# Reading the interface between a minibinder and serine acetyltransferase

The target is serine acetyltransferase, an enzyme of cysteine biosynthesis.

Target sequence: MGVFSRIREDVAAARTHDPAARSNTEVFLAYSGLHAVWTYRLTNRLWRHGLRLPARLLSQFSRFLTGIEIHPGATIGRRLFIDHGMGVVIGETAELGDDVMLYHAVTLGGTSRHGVARGEKRHPTLEDGVTVGAGAKVLGPITIGAWSTIGANAVVTKDAPPSSLLVGIPAQARPAKPETAEHARGGNLLP

The site is a mostly helical surface, where nonpolar side chains lie between arginines. A 93-residue minibinder meets it with its first and third helices.

Starting binder: DEEKEDLKLLIILLEFNYKIAKQRYEQQSKSGKHYYLIKEVLERVEKKLKEAKKLMKNAKNPKDIKKVKKEILEILKLFAQLQKLFEEDEEEQ

Co-folded model of the target and the binder:
Amino acid sequence: MGVFSRIREDVAAARTHDPAARSNTEVFLAYSGLHAVWTYRLTNRLWRHGLRLPARLLSQFSRFLTGIEIHPGATIGRRLFIDHGMGVVIGETAELGDDVMLYHAVTLGGTSRHGVARGEKRHPTLEDGVTVGAGAKVLGPITIGAWSTIGANAVVTKDAPPSSLLVGIPAQARPAKPETAEHARGGNLLP
Amino acid sequence: DEEKEDLKLLIILLEFNYKIAKQRYEQQSKSGKHYYLIKEVLERVEKKLKEAKKLMKNAKNPKDIKKVKKEILEILKLFAQLQKLFEEDEEEQ
């Protein structure tokens, strides 16, 4: 897939998720979430080719400019949309599928444990279509099944099957209603 | 080849981030401790970006590619300097 095709796809996804978006030009120029993702894609290529210091330097500058920290080592699918984005952190071994949506202040964080090797999987996997509400913390090498919704400020430390609704501290998973799952694909989750 | 295309994309992205940083500078208070130093560093980044683009356009062999990589690394070092200077000015508010 070409660079322009990926950018066009990302802009279209952002417009689908944000009813306030007025034009492709506005999205391209003003949406920090897209700037962070676009920069990440190149820092990830640098990282994979062993150019880790350049990748980290550019990633940190991007974090400064956007408020969004994406480690170059993360694996991220297509059409990631980060809404507002301030305070989002995506760790080195995080894995995100396609059509994932993150609100501001979301942490996809690792656990520190005795014996964890450098580079060992210690950050979450979010399968396709997962939506993570503002302020949520998803911690450890857990898997959140496709099309699940994580409520605002939830603290998620355990696996969840597809189409789950996860709320609370610690979060409890329950099957999402069909309407909730449909809204997660196209909008915000309400309490 | 793939490496050459990656370097071209990297230069484009560096220029994009430079423009965002320049816009942030233009919106910054002139009373910041590092206001004029930030301007000077931004000018150095712009010059290095022009040099990197020229070197990339004329690159014919691995030695030329090494020169491009050197310029890119210098730009990244200047970005780190910019980040520190911006953050120091913003913290004093």

All structures and binding outcomes here are computational estimates, and none has been measured. Each design mutates the working design, meaning the best binder so far, and is compared with it.

## The first helix and its surroundings

Is lysine in place of Leu10 predicted to raise affinity? No, predicted affinity falls sharply. Leu10, in the first helix, rests against target Leu42, whereas the lysine design yields no reliable bound structure. Burying a charge among leucines is probably too costly.

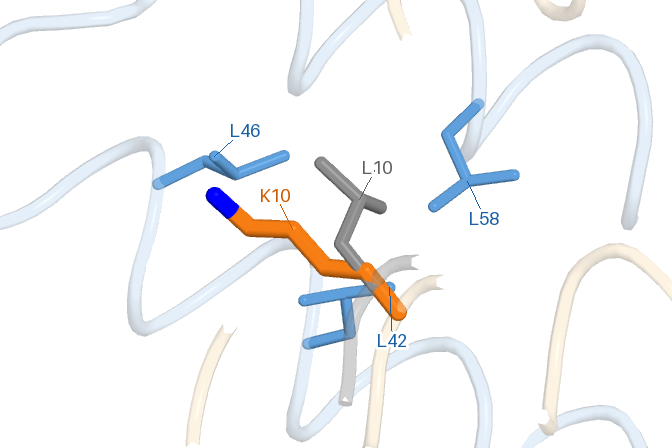
Lysine in place of Leu10 near target Leu42, Leu46 and Leu58, with the old side chain gray, the new one orange and target residues blue. Here and below, any dashes link polar atoms that lie close in one sampled model; a bond that most other predictions lack is treated as absent in the text.

Would leucine in place of Glu3 be expected to hurt binding? No, it should help. Neither residue keeps a steady hold on the target from this spot early in the first helix, so contacts do not explain the gain. Leu3 joins the working design.

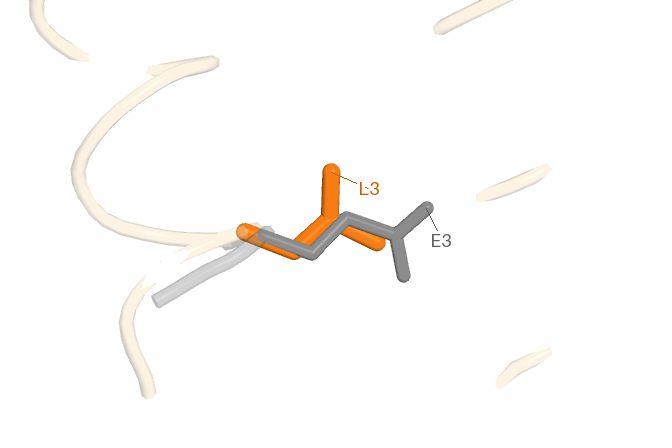
Leucine in place of Glu3, with no target residue close enough to draw.

Hypothetically, would aspartate in place of Glu2, proline in place of Lys30 and alanine in place of Gln83 make predicted binding worse or better? Worse. Position 2 and loop position 30 have no lasting target contact before or after. In the third helix, Gln83 touches target Phe61 and Phe64, while alanine reaches only Phe64. That loss may matter, though any of the mutations could be responsible.

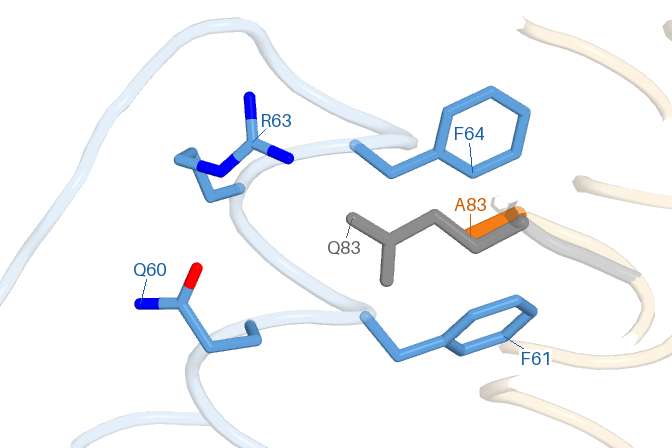
Alanine in place of Gln83 near target Gln60, Phe61, Arg63 and Phe64.

How do methionine in place of Leu13, isoleucine in place of Phe16 and alanine in place of Gln83 alter modelled recognition of the target? It worsens greatly, and no dependable complex emerges. In the working design, Leu13 meets target Thr39 and Leu42, Phe16 meets target Phe28 and His35, and Gln83 meets target Phe61 and Phe64. Disturbing both helices at once may be too much.

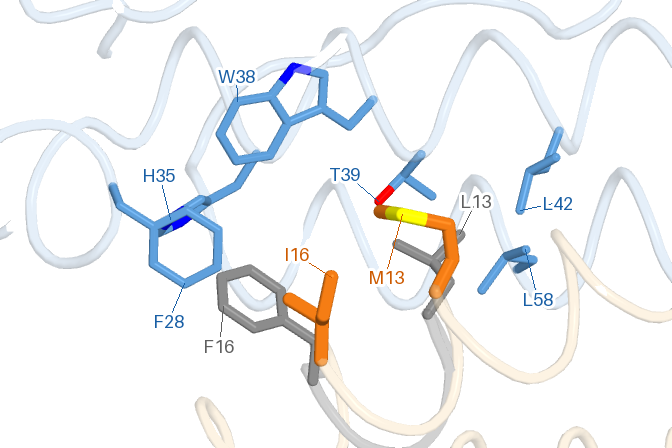
Methionine in place of Leu13 and isoleucine in place of Phe16, near target Phe28, His35, Trp38, Thr39, Leu42 and Leu58.

Is the variant with threonine in place of Asp6 predicted to bind less well than the working design? Yes, less well. Asp6 forms a salt bridge with target Arg45. Threonine still touches that arginine but offers an uncharged hydrogen bond, plausibly a weaker link. Binder Phe16 also loses target Phe28, and binder Ile20 loses target His35.

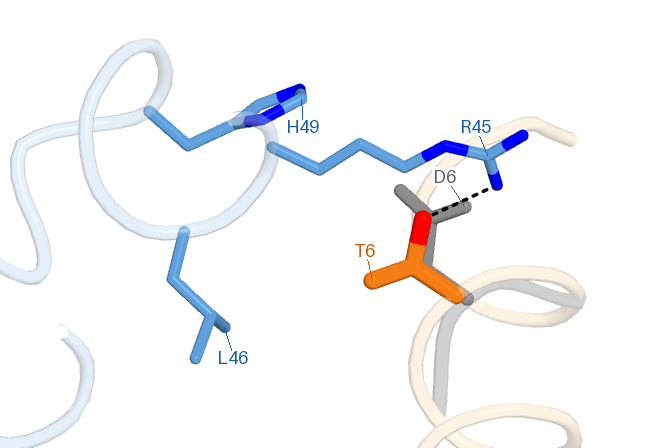
Threonine in place of Asp6 near target Arg45, Leu46 and His49.

Do threonine in place of Asp6, tyrosine in place of Asn17 and methionine in place of Ile20 together raise predicted affinity? Yes, it improves, and all three are carried forward. Asn17 touches only target Phe61 and Leu65. Tyrosine keeps these, extends to target Leu58, and hydrogen-bonds to target Thr39, Ser62 and the His35 backbone. Met20 retains target Leu65 but not His35.

Thr6 again trades a salt bridge for a hydrogen bond, but binder Glu5 and Glu2 now pair with target Arg45 and Arg48, respectively. Some contacts elsewhere disappear, including binder Arg24's hydrogen bond to the target Phe64 backbone. Since Thr6 alone fares worse, the gain probably involves positions 17 and 20. Tyrosine's broad reach is suggestive, but its effect is not isolated.

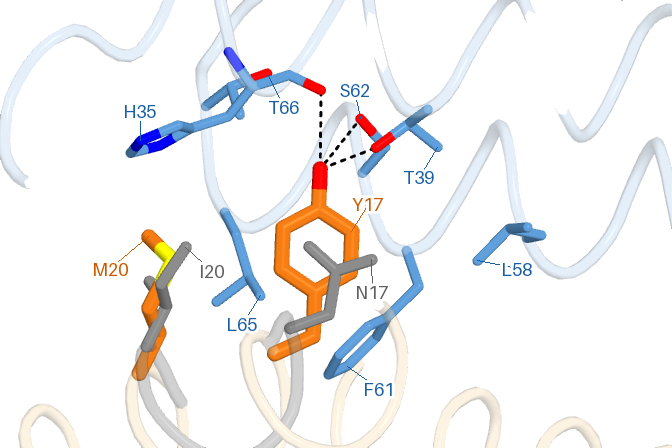
Tyrosine in place of Asn17 and methionine in place of Ile20, near target His35, Thr39, Leu58, Phe61, Ser62, Leu65 and Thr66.

Would methionine in place of Leu13 be predicted to hurt binding? No, there is likely no real effect. Methionine keeps target Leu42 and exchanges Thr39 and Leu58 for Trp38, apparently an even trade for a flexible nonpolar chain. Leu13 stays.

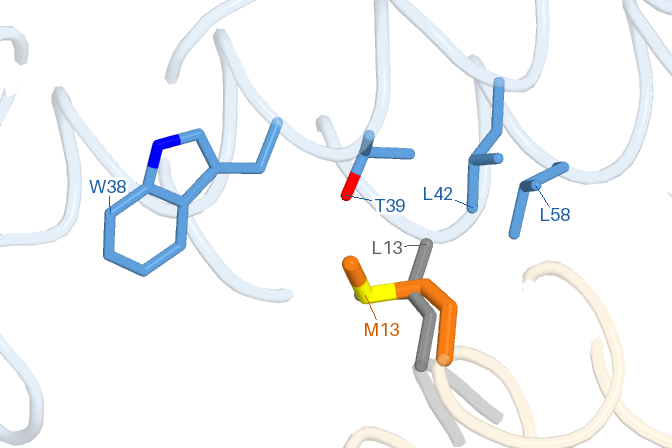
Methionine in place of Leu13 near target Trp38, Thr39, Leu42 and Leu58.

## Along both contact helices

Would isoleucine in place of Thr6, methionine in place of Leu9 and arginine in place of Leu76 make modelled binding worse or better? Far worse, with no trustworthy bound arrangement. Beforehand, Thr6 hydrogen-bonds to target Arg45, Leu9 touches target Val3 and Leu42, and Leu76 in the third helix sits against target Pro54, Leu57 and Leu58. A charge in that oily patch is a likely problem, although the mutations cannot be separated.

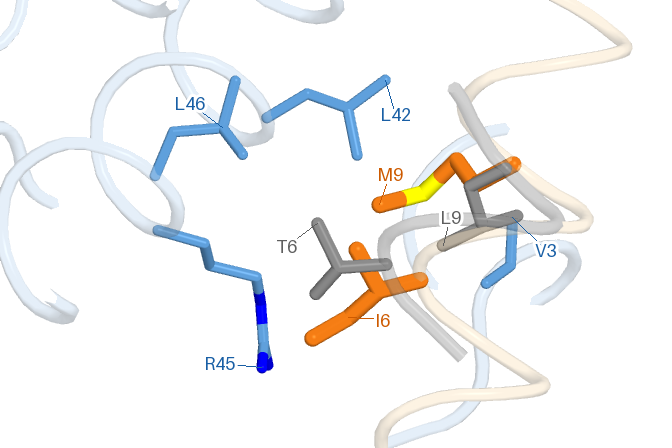
Methionine in place of Leu9 and isoleucine in place of Thr6, near target Val3, Leu42, Arg45 and Leu46.

How does methionine in place of Leu76 alter predicted recognition? It worsens greatly. Methionine touches the same target Pro54, Leu57 and Leu58, so the contacts do not account for the drop. Leucine's branched shape may simply fit better.

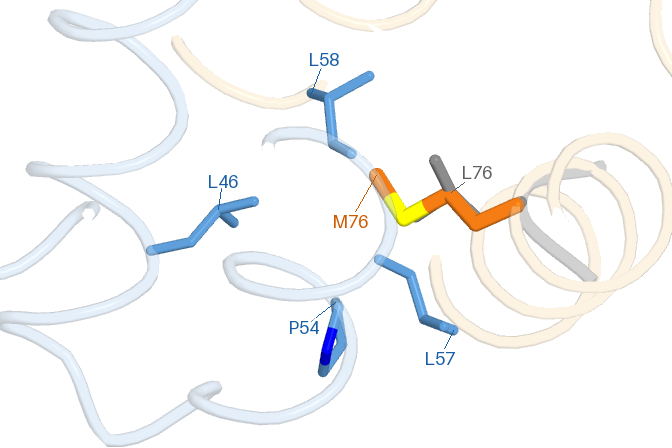
Methionine in place of Leu76 near target Leu46, Pro54, Leu57 and Leu58.

Is the variant with tyrosine in place of Arg24 expected to bind less well? Yes, much less well. Arg24, late in the first helix, lies against target Phe64, whereas tyrosine finds no stable partner. Binder Tyr17 also loses target Ser62, and binder Met20 loses target Leu65. The rigid ring may unsettle this end of the helix.

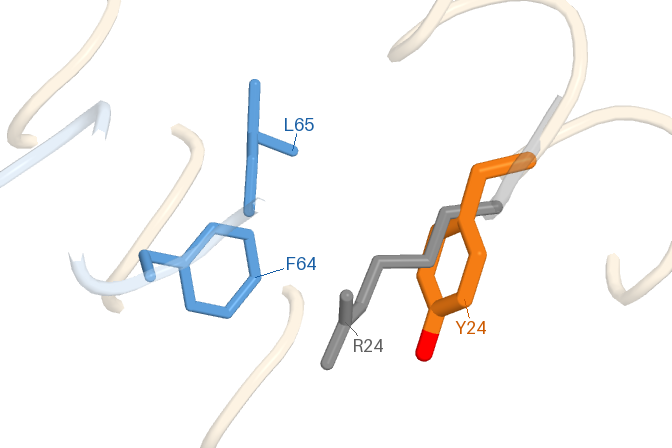
Tyrosine in place of Arg24 near target Phe64 and Leu65.

Are arginine in place of Glu2, valine in place of Phe16 and leucine in place of Arg24 a predicted gain in affinity? No, they are a large loss. Position 2 gives up its salt bridge to target Arg48 and its contact with His49, and only grazes target Arg45. Valine scarcely reaches target His35, which Phe16 rests on, while Leu24 retains target Phe64. Binder Glu5 also loses its salt bridge, and binder Leu9 and Leu10 lose packing. Charge repulsion may contribute, but no mutation is singled out.

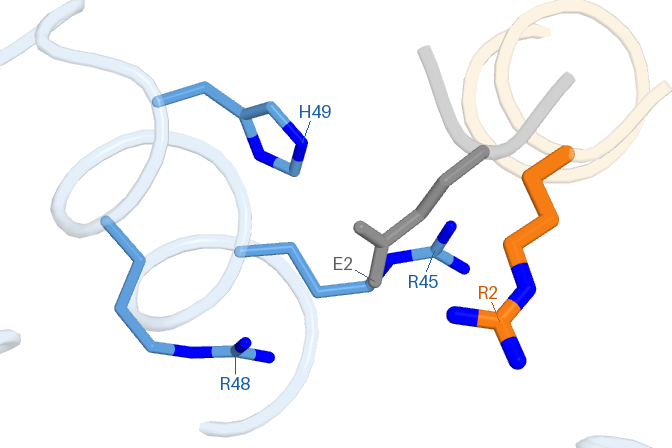
Arginine in place of Glu2 near target Arg45, Arg48 and His49.

Would valine in place of Leu10 hurt predicted binding? No, it should help, and Val10 enters the working design. By now Leu10 packs only against target Leu46, while valine meets both Leu42 and Leu46, although binder Leu9 loses target Val3. Taken with the lysine result, this suggests a place for a compact nonpolar residue.

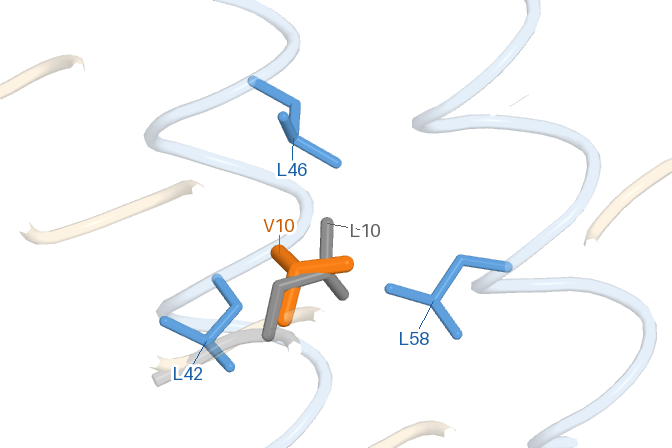
Valine in place of Leu10 near target Leu42, Leu46 and Leu58.

## The third helix and its neighbours

Hypothetically, would isoleucine in place of Glu87 make computed binding worse or better? Neither, really. The salt bridge to target Arg63 goes, while packing on target Phe64 remains. That charge pair seems dispensable, perhaps because water competes for it. Glu87 stays.

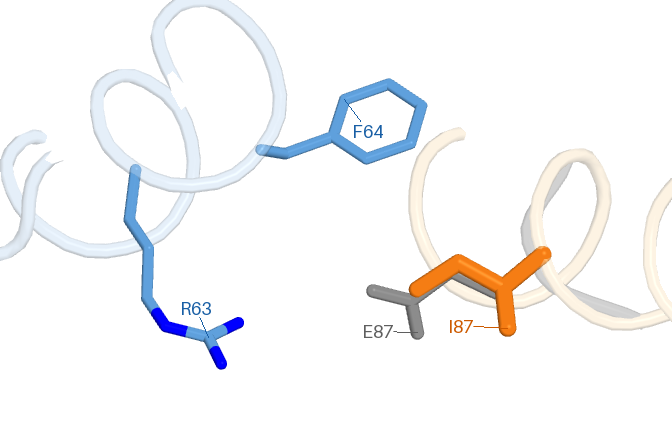
Isoleucine in place of Glu87 near target Arg63 and Phe64.

How does lysine in place of Glu74 alter modelled recognition? It is essentially unchanged. Neither side chain steadily engages the target, which may be why reversing the charge matters little. Glu74 is kept.

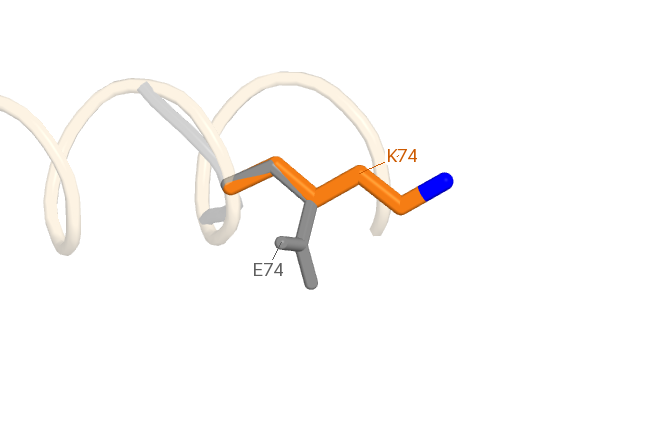
Lysine in place of Glu74, with no target residue near enough to show.

Is the variant with methionine in place of Phe79 predicted to bind less well? No, about as well. Both residues lean on target Phe61, suggesting that nonpolar bulk can serve without an aromatic ring. Phe79 remains.

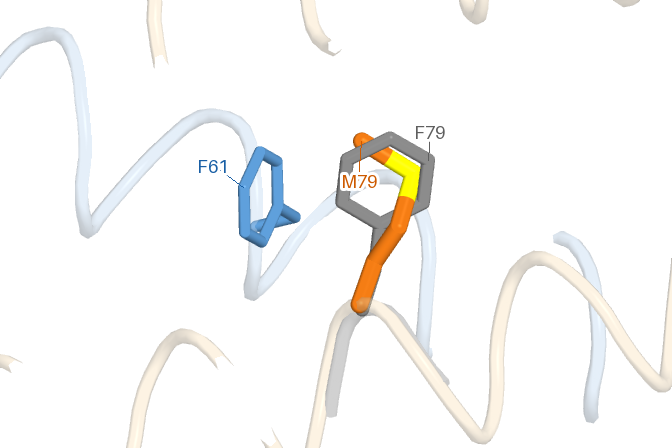
Methionine in place of Phe79 beside target Phe61.

Do arginine in place of Leu7, isoleucine in place of Met20 and glutamate in place of Leu76 raise predicted affinity? No, it drops steeply. Position 7 goes from brushing target Leu46 to brushing Leu51, and position 20 keeps target Leu65. Glu76 still meets target Pro54 and Leu57, but swaps packing on Leu58 for a hydrogen bond to its backbone. Other contacts shift, with binder Tyr17 losing target Leu58 and binder Val10 moving to it from Leu46. A poorly fitting, charged residue at 76 is a plausible cause, though not an isolated one.

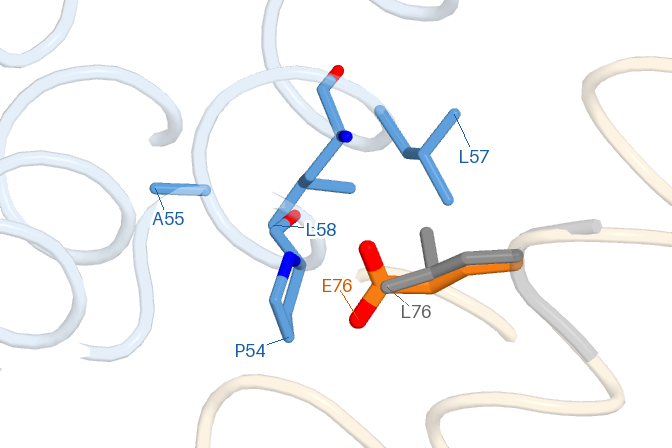
Glutamate in place of Leu76 near target Pro54, Ala55, Leu57 and Leu58.

Would methionine in place of Ala80 be expected to hurt binding? No, it likely makes little difference. Alanine hardly reaches target Leu57, while methionine covers Leu57, Gln60 and Phe61. Binder Tyr17 meanwhile loses packing on target Thr39, which may offset the added contact. Ala80 stays.

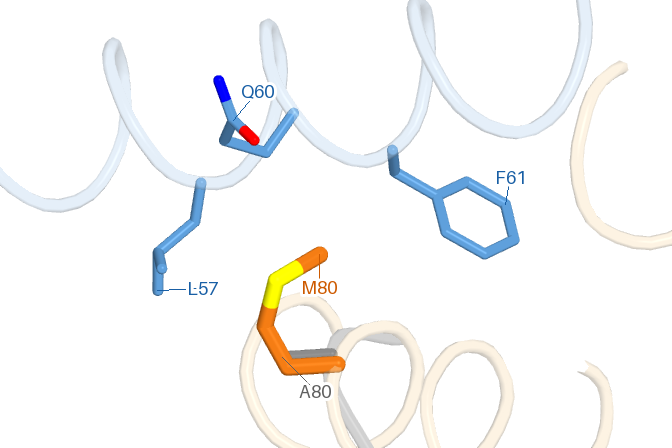
Methionine in place of Ala80 near target Leu57, Gln60 and Phe61.

## The whole interface

The best design carries Leu3, Thr6, Val10, Tyr17 and Met20. It is predicted to bind far better than the starting binder, through a confidently modelled interface.

Final binder: DELKETLKLVIILLEFYYKMAKQRYEQQSKSGKHYYLIKEVLERVEKKLKEAKKLMKNAKNPKDIKKVKKEILEILKLFAQLQKLFEEDEEEQ

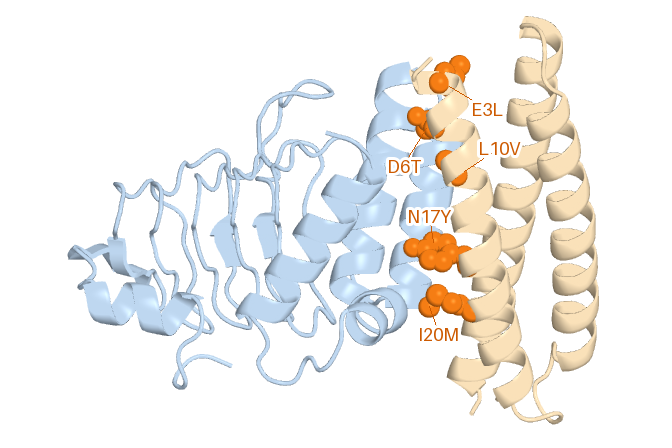
The final complex, with the target pale blue, the binder pale orange and side chains that differ from the start as orange spheres.

The predictions favor nonpolar side chains over the target's leucines: compact valine at binder position 10, leucine or methionine at 13, and leucine at 76, where even methionine fares badly. They also favor the combination containing Tyr17, whose ring packs among target Leu58, Phe61 and Leu65 while its hydroxyl can hydrogen-bond, and Met20 against target Leu65.

Around this core, the favored design sets Glu2 and Glu5 against target Arg45 and Arg48, with Leu3 on target His49. It covers target Phe61 and Phe64 with Arg24, Phe79, Gln83 and Phe86. Positions 74, 79, 80 and 87 each tolerate the substitution tried.

The predictions argue against lysine at 10, tyrosine at 24 and threonine at 6 on its own. Less certainly, because the mutations come in groups, they disfavor charge at 76, arginine at 2 and smaller side chains at 16 and 83.